The target was riboflavin synthase from Gammaproteobacteria.

Target sequence: MFTGIIQGIAEVVRIEKKKSFHTHTVLLPNNLLQPILKIGSSISYNGCCLTITSIINNFISFDIIKKTLSLTNLHMLKVKDLVNVERSMKINEEIGGHIMTGHIITTAKILQIIPCQNKATCCFIFKITDIQKKKYIFNKGFIGIDGMSLTIYEVKNDIFSVNIIPETLKCTNLKNRLINDVVNIEIDLYTQIIVTTTERFLKNLIYKK

Starting minibinder sequence: SRAELLREFRRFLSDLRKKLQRRLDAQEAAAKRKSSSKSGKRFIRRYFAKQRKQVDITVDKFEEYLEELLQ

In silico complex, binder last:
């Protein structure tokens, strides 16, 4: 379970490409080592929920299956790339609610970055990769972008924008992003349920014959 | 008739909103009972407030779409 508030930036230090999966090893910043990480716990990795398979000091490893690689920007990562990370919520192991799952539904491409002026917000403009997923994107709605919970500012067809405050740039990999970079998109479960259920209802209502 | 279809759609959206908001209320209550700290409970409250807002925004968008279809 994740909050969408990035806790740190990890550096990719090794990628082992195997036939059916890749193993990534990353260097975590020190502030993410406490409380003690355990093998088998979950971490958000650019918004993708992965299971830790190895821990050696600040180096953690996880396996990424081919389906996840194809659906996310993780197949594009290279050694020395910077990745947004969030440890799974540890508010108590007895909390069973699903809030953010780290399930990436599509990607988007950065079309434009309008720089901050006078320490105001910076505007990022995105084009969603899978046009069939644009139905989940609404003005003023929330969206997960590379593990960040952000508010959508404007939507026009398959293009949407977010306004990024300076603290978010500072604390995430967004400060290092360039035009044409690909980001992971998560849509919350309730938005998906509402859209899907309403589409089914409308289809039945119109085609009742 | 067109009027009947629109009434059914409005009722559907109203019922869907209520059902999901009740489910979110129950999930928040369960999460708060399992939390052991005031900061944890405060985080839980803020998180579910965002989720309720997202439900309302999404349903509101379909209500706006319905109003456009009436024109």
């Amino acid at each position: 379970m994740f909050t969408g508030i990035i806790q740190g930036i990890a550096e990719v230090v090794r990628i082992e490409k195997k036939k059916s999966f890749h193993t990534h090893t990353v260097l975590l910043p020190n502030n993410l080592l406490q409380p003690i990480l355990k093998i088998g716990s979950s971490i958000s990795y650019n918004g993708c929920c992965l299971t830790i398979t190895s821990i050696i000091n600040n180096f953690i490893s996880f396996d990424i299956i081919k389906k996840t690689l194809s659906l996310t920007n993780l197949h594009m990562l290279k050694v020395k790339d910077l990745v947004n990370v969030e440890r799974s919520m540890k508010i108590n192991e007895e909390i069973g609610g699903h809030i953010m799952t780290g399930h990436i539904i599509t990607t988007a491409k950065i079309l434009q970055i309008i720089p901050c002026q006078n320490k105001a917000t910076c505007c990022f403009i995105f084009k969603i990769t899978d046009i069939q997923k644009k139905k989940y994107i609404f003005n003023k709605g929330f969206i997960g972008i590379d593990g960040m919970s952000l508010t959508i500012y404007e939507v026009k067809n398959d293009i949407f924008s977010v306004n990024i405050i300076p603290e978010t740039l500072k604390c995430t990999n967004l400060k290092n992003r360039l035009i044409n970079d690909v980001v992971n998109i998560e849509i919350d479960l309730y938005t998906q349920i509402i859209v899907t259920t309403t589409e089914r209802f409308l289809k039945n209502l119109i085609y009742k014959k | 008739s067109r009027a009947e279809l629109l009434r059914e759609f409005r009722r559907f959206l109203s019922d869907l909103r209520k059902k999901l908001q009740r489910r979110l209320d129950a999930q928040e209550a369960a999460a708060k009972r399992k939390s052991s700290s005031k900061s944890g409970k405060r985080f839980i409250r803020r998180y579910f407030a965002k989720q309720r807002k997202q439900v309302d925004i999404t349903v509101d968008k379909f209500e706006e779409y319905l109003e456009e279809l009436l024109q």

All structures and binding effects described here were inferred by computation, and none was measured.

We begin with the binder mutation F12D, which left predicted affinity essentially unchanged. On the first helix, F12 had rested against the target's T197, T198 and F201. Aspartate kept only F201, but the binder shifted, bringing its L16 to the target's T197 and its F62 to the target's F138. That adjustment may have offset the missing ring. The starting design remained the parent sequence, the best so far and the basis for the next step.

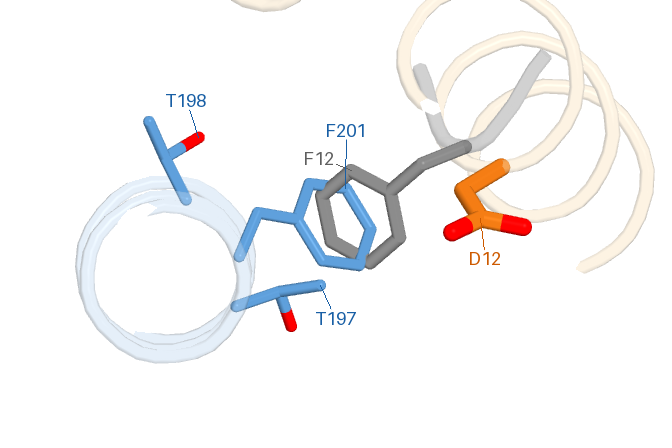
F12D beside target T197, T198 and F201, with the old side chain gray, the new one orange and target residues blue. Only one of the repeated predictions is pictured each time, with dashes for its possible hydrogen bonds; some don't hold up in repeat predictions, and the text doesn't count them.

Next came F43V/Q51W/F62L on the second helix, and predicted affinity held level. Valine gave up the target's T3, while tryptophan settled against its I99, M100 and D188. Leucine preserved the contacts with target I194, V195 and T198 and added F138. Gains and losses may have balanced, and none of these mutations was kept.

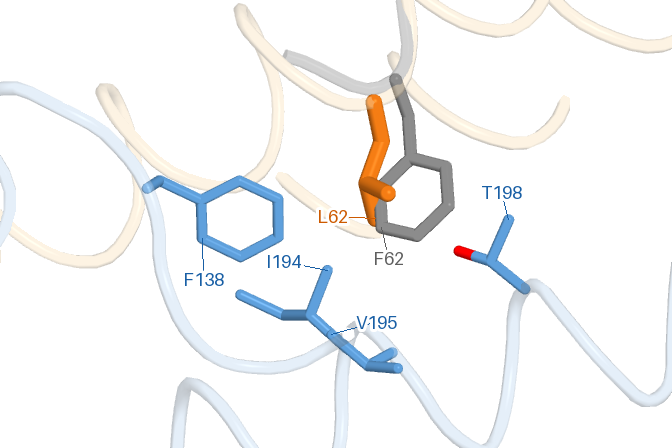
F62L with target F138, I194, V195 and T198.

A31V made no appreciable difference to the predicted stability of the complex. This first-helix alanine had no consistent partner, whereas valine reached the target's I95. An extra hydrophobic contact here seemed to be worth little, so the parent sequence stayed.

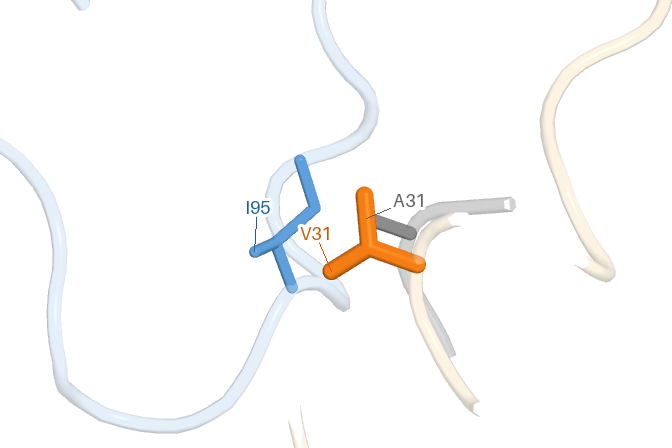
A31V near target I95.

L16Y/L20Y/Q54D was predicted to destabilize the complex. Both leucines had lain against target I194, and the glutamine had hydrogen-bonded to target D188, T191 and the F142 backbone. The mutant sat in a different orientation, with its Y20 bonding to D188 and T191 instead and its D54 forming a salt bridge to target K140. Perhaps the bulkier rings fitted the old arrangement poorly, or aspartate was unwelcome near the acidic D188. The set was dropped.

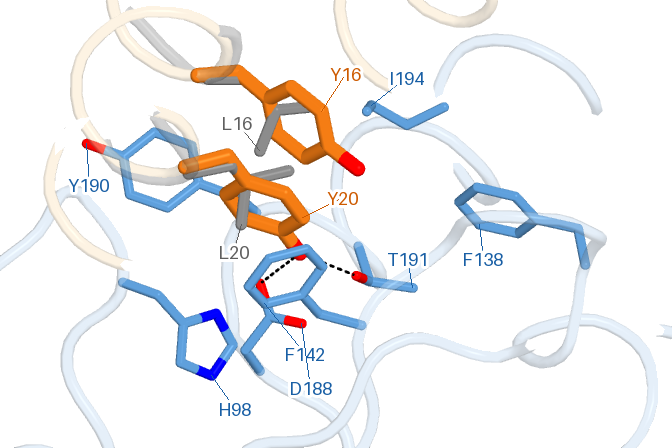
L20Y and L16Y with target H98, F138, F142, D188, Y190, T191 and I194, the old binder overlaid on the new pose.

With K34R, predicted affinity stayed about where it was. The lysine, on the first helix, had only grazed the target's N92 and E94. Arginine leaned more fully on E94, and the binder's A31 and F48 met target I95. These additions brought no evident benefit, and K34 was retained.

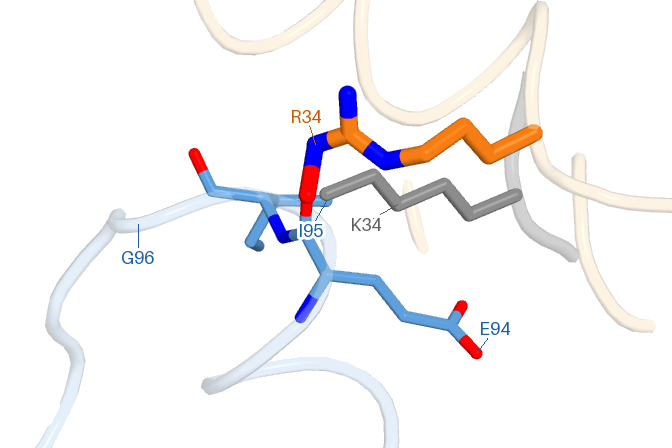
K34R alongside target E94, I95 and G96.

The following step was L16K/S36T/F62I, and predicted affinity fell. Position 16 traded the target's I194 for T197, while isoleucine at 62 held target I194 and V195 but lost T198. Loop position 36 had no stable partner either way. Putting a charge in place of a leucine on a hydrophobic surface was a plausible cost, as was the reduced coverage at 62, but the effects could not be separated. The parent sequence stood.

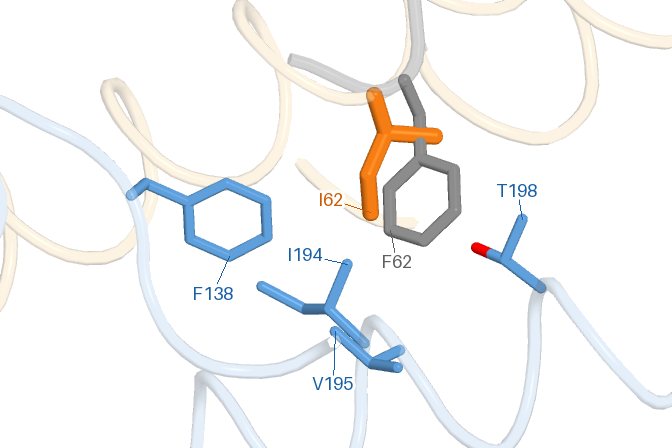
F62I with target F138, I194, V195 and T198.

L24M was neutral for predicted affinity and was set aside. Methionine lay against the target's Y190 just as leucine had, so one medium-sized nonpolar side chain apparently served as well as another.

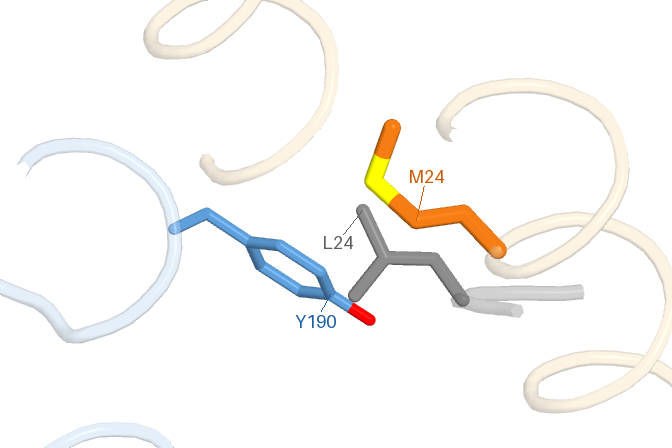
L24M next to target Y190.

In the binder's loop, S35I produced no real change in predicted affinity. Serine had lacked a lasting contact, and isoleucine found the target's I91, while binder A31 and F48 again met target I95. As before, touching more of this target loop did not by itself help, and the mutation was left behind.

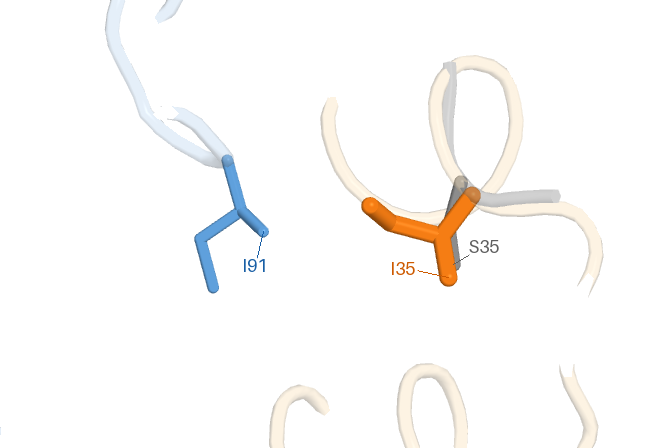
S35I near target I91.

Then came K61A, and predicted affinity rose sharply. The lysine, on the second helix, had touched the target's F138; alanine sat against both F138 and its neighbor K140. The binder shifted, so that its L16, F43 and Y47 reached target T197, K90 and M89, respectively. Meanwhile its L5 left target L205, and its L20 and L24 drew back from target Y190. Removing a long, positive side chain near the positive K140 may have relieved crowding or repulsion and let the helix settle. This mutant became the parent sequence.

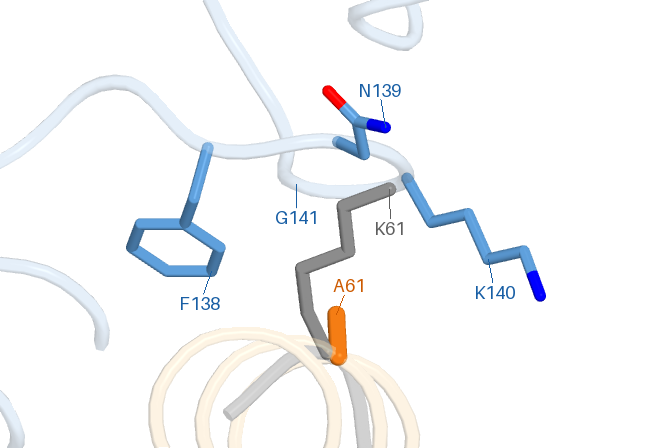
K61A with target F138, N139, K140 and G141, the old binder overlaid on the new pose.

On that background, K50E/V55A/I57Q lowered predicted affinity. The binder's K50 had stretched along target I95 and I99 and hydrogen-bonded to the G97 backbone; glutamate kept only I95. Positions 55 and 57 still met target Y190 and F142, respectively, though with less hydrophobic side chains. Either the charge reversal or poorer cover for those rings could have been responsible. The mutations were discarded.

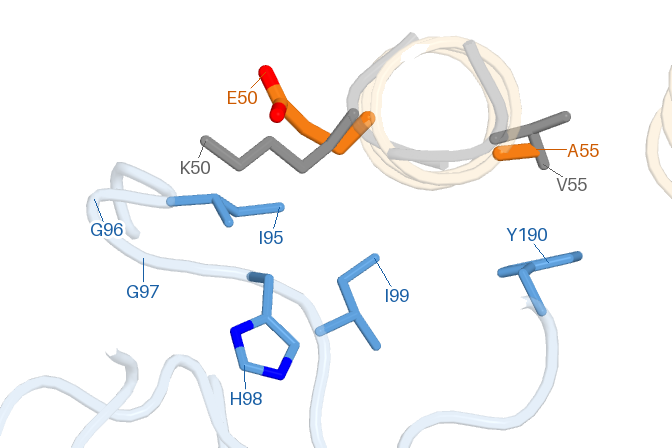
K50E and V55A with target I95, G96, G97, H98, I99 and Y190.

For L13M/L20F/Q51M, predicted affinity fell steeply. The binder's M13 reached target T198, and its F20 spread beyond target I194 to Y190 and I193. Position 51 lost target I99 and its hydrogen bond to Y190. The binder also moved, surrendering the contacts with target T197, K90 and M89 that had arrived with K61A. The larger ring at 20 may have pushed it out of that arrangement, although no step tested it alone. The parent sequence was unchanged.

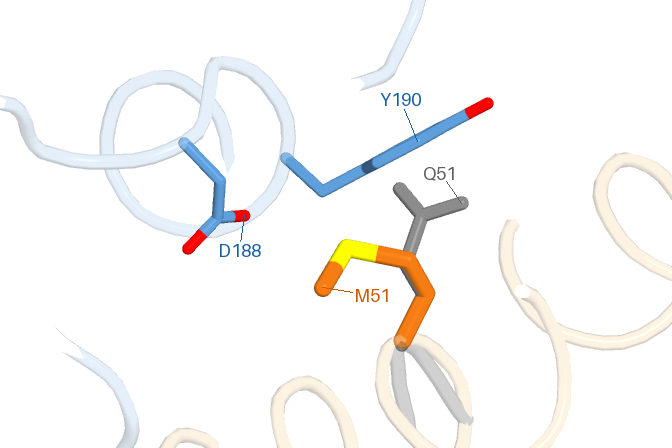
Q51M with target D188 and Y190, the old binder overlaid on the new pose.

L24V/Q54I/Y65L was predicted to make the complex less stable. The binder's Q54 had been hydrogen-bonding to target D188 and the I99 backbone. Isoleucine touched target F142 and D188 but could supply neither bond. Position 65 lost target F138, valine at 24 met target Y190, and the binder shifted. Leaving polar target groups without their partner was a likely penalty, possibly compounded by the missing tyrosine ring. These mutations went no further.

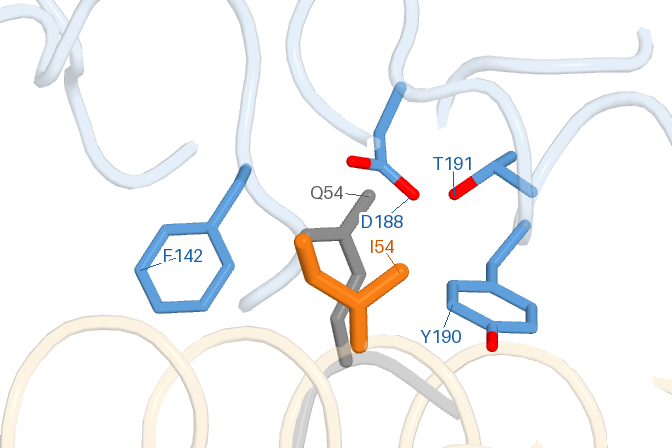
Q54I with target F142, D188, Y190 and T191, the old binder overlaid on the new pose.

The next step, F9I/S39E/Q51L, was predicted to stabilize the complex. Isoleucine at 9 kept target L202 but let go of T198 and F201. Glutamate at 39 rested on target I91, which serine had only brushed. Leucine at 51 stayed against target I99 and Y190 without glutamine's hydrogen bond, and its nonpolar, branched shape may have suited that spot. The binder's F43 also gained target M89, and its R46 bonded to the backbone of target I91. No single mutation could be credited, and all three joined K61A in the parent sequence.

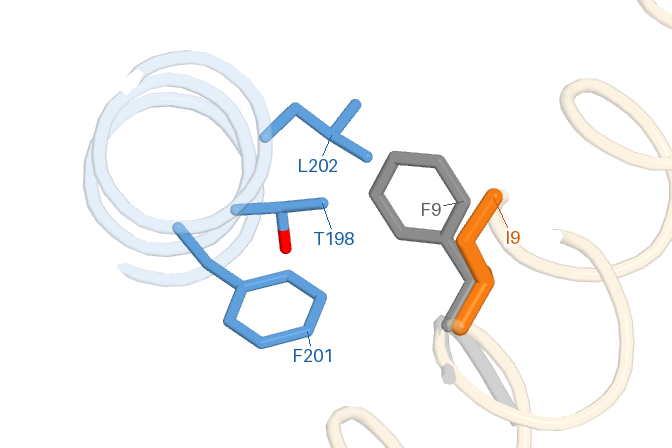
F9I beside target T198, F201 and L202.

With Y47V/T58Y/A61R, predicted affinity dropped. Position 47 kept target M1 but exchanged M89 and I99 for I95. Threonine at 58 had fitted against target T191 and I194, whereas tyrosine reached over to F142, D188 and Y190. Arginine lost target F138 and returned a long, positive side chain to the vicinity of target K140. That matched the suggested explanation for K61A, though the other mutations might have mattered as much. None was adopted.

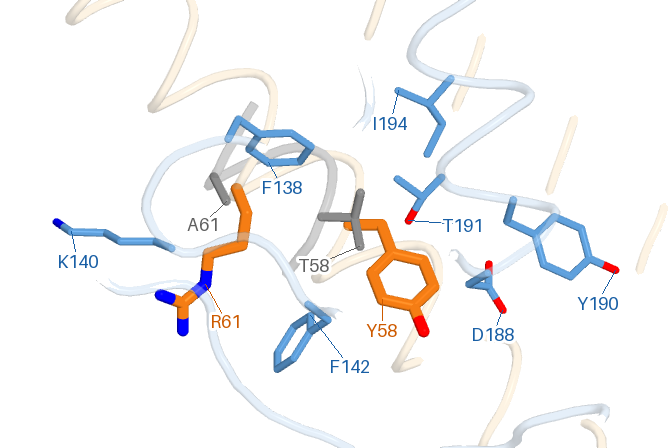
T58Y and A61R with target F138, K140, F142, D188, Y190, T191 and I194.

K50A left predicted affinity much the same. Alanine still touched the target's I95 and I99, but the lysine's hydrogen bonds to the I95 and G97 backbone vanished, as did the bond from binder R46 to target I91. Those bonds therefore seemed dispensable, suggesting that the earlier fall with K50E owed more to the negative charge or the accompanying mutations. The parent sequence kept its lysine.

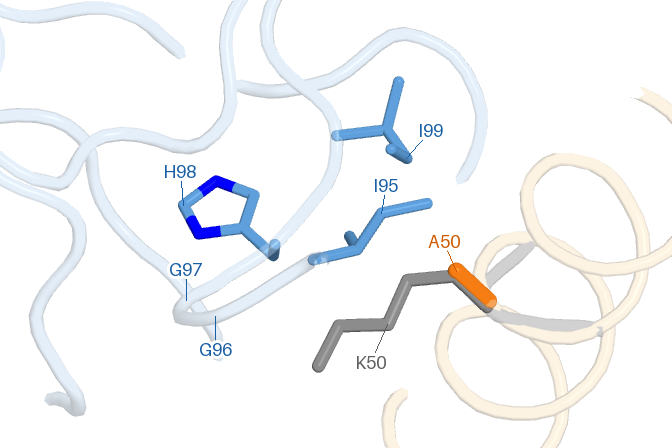
K50A with target I95, G96, G97, H98 and I99.

The best design overall carried F9I/S39E/Q51L/K61A. It had a confidently modelled interface, and its predicted affinity was far above that of the start.

Final sequence: SRAELLREIRRFLSDLRKKLQRRLDAQEAAAKRKSSSKEGKRFIRRYFAKLRKQVDITVDAFEEYLEELLQ

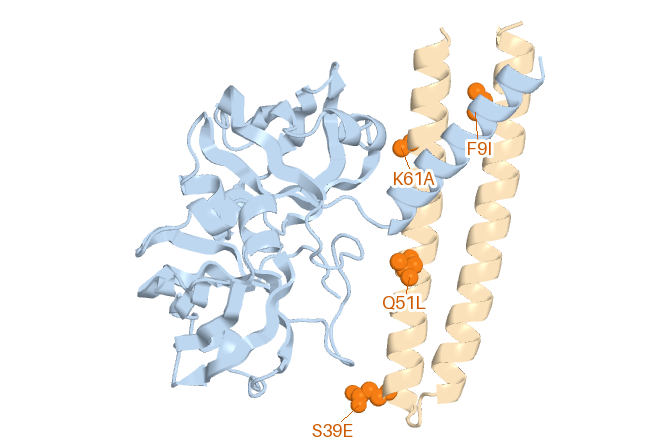
The whole final complex, with the target pale blue, the binder pale orange and the side chains of F9I/S39E/Q51L/K61A as orange spheres.

So what did this target want from a binder? Most clearly, the predictions favored a small, uncharged side chain at binder position 61, beside the target's F138 and K140. The other preferences were less certain, since they came from combined mutations and modelled contacts. The target helix from Y190 to L202 was best served by mostly aliphatic binder residues, I9, L16, L20, L51, V55 and V59, along with a compact T58 and a hydrophobic residue at 62. Amid these, the favored design kept Q54 to hydrogen-bond with target D188 and the I99 backbone. Its aromatic F43 and Y47 covered the target's M89 region, and its Y65 met target F138.

The predictions argued against long, positive side chains at binder position 61 and, more tentatively, against aromatic rings at 20 or 58, a negative charge at 50, and replacing L16 or Q54. Extra contacts from positions 31, 34 and 35 brought no clear gain. What they seemed to favor was side chains whose size and charge let both helices settle against the target.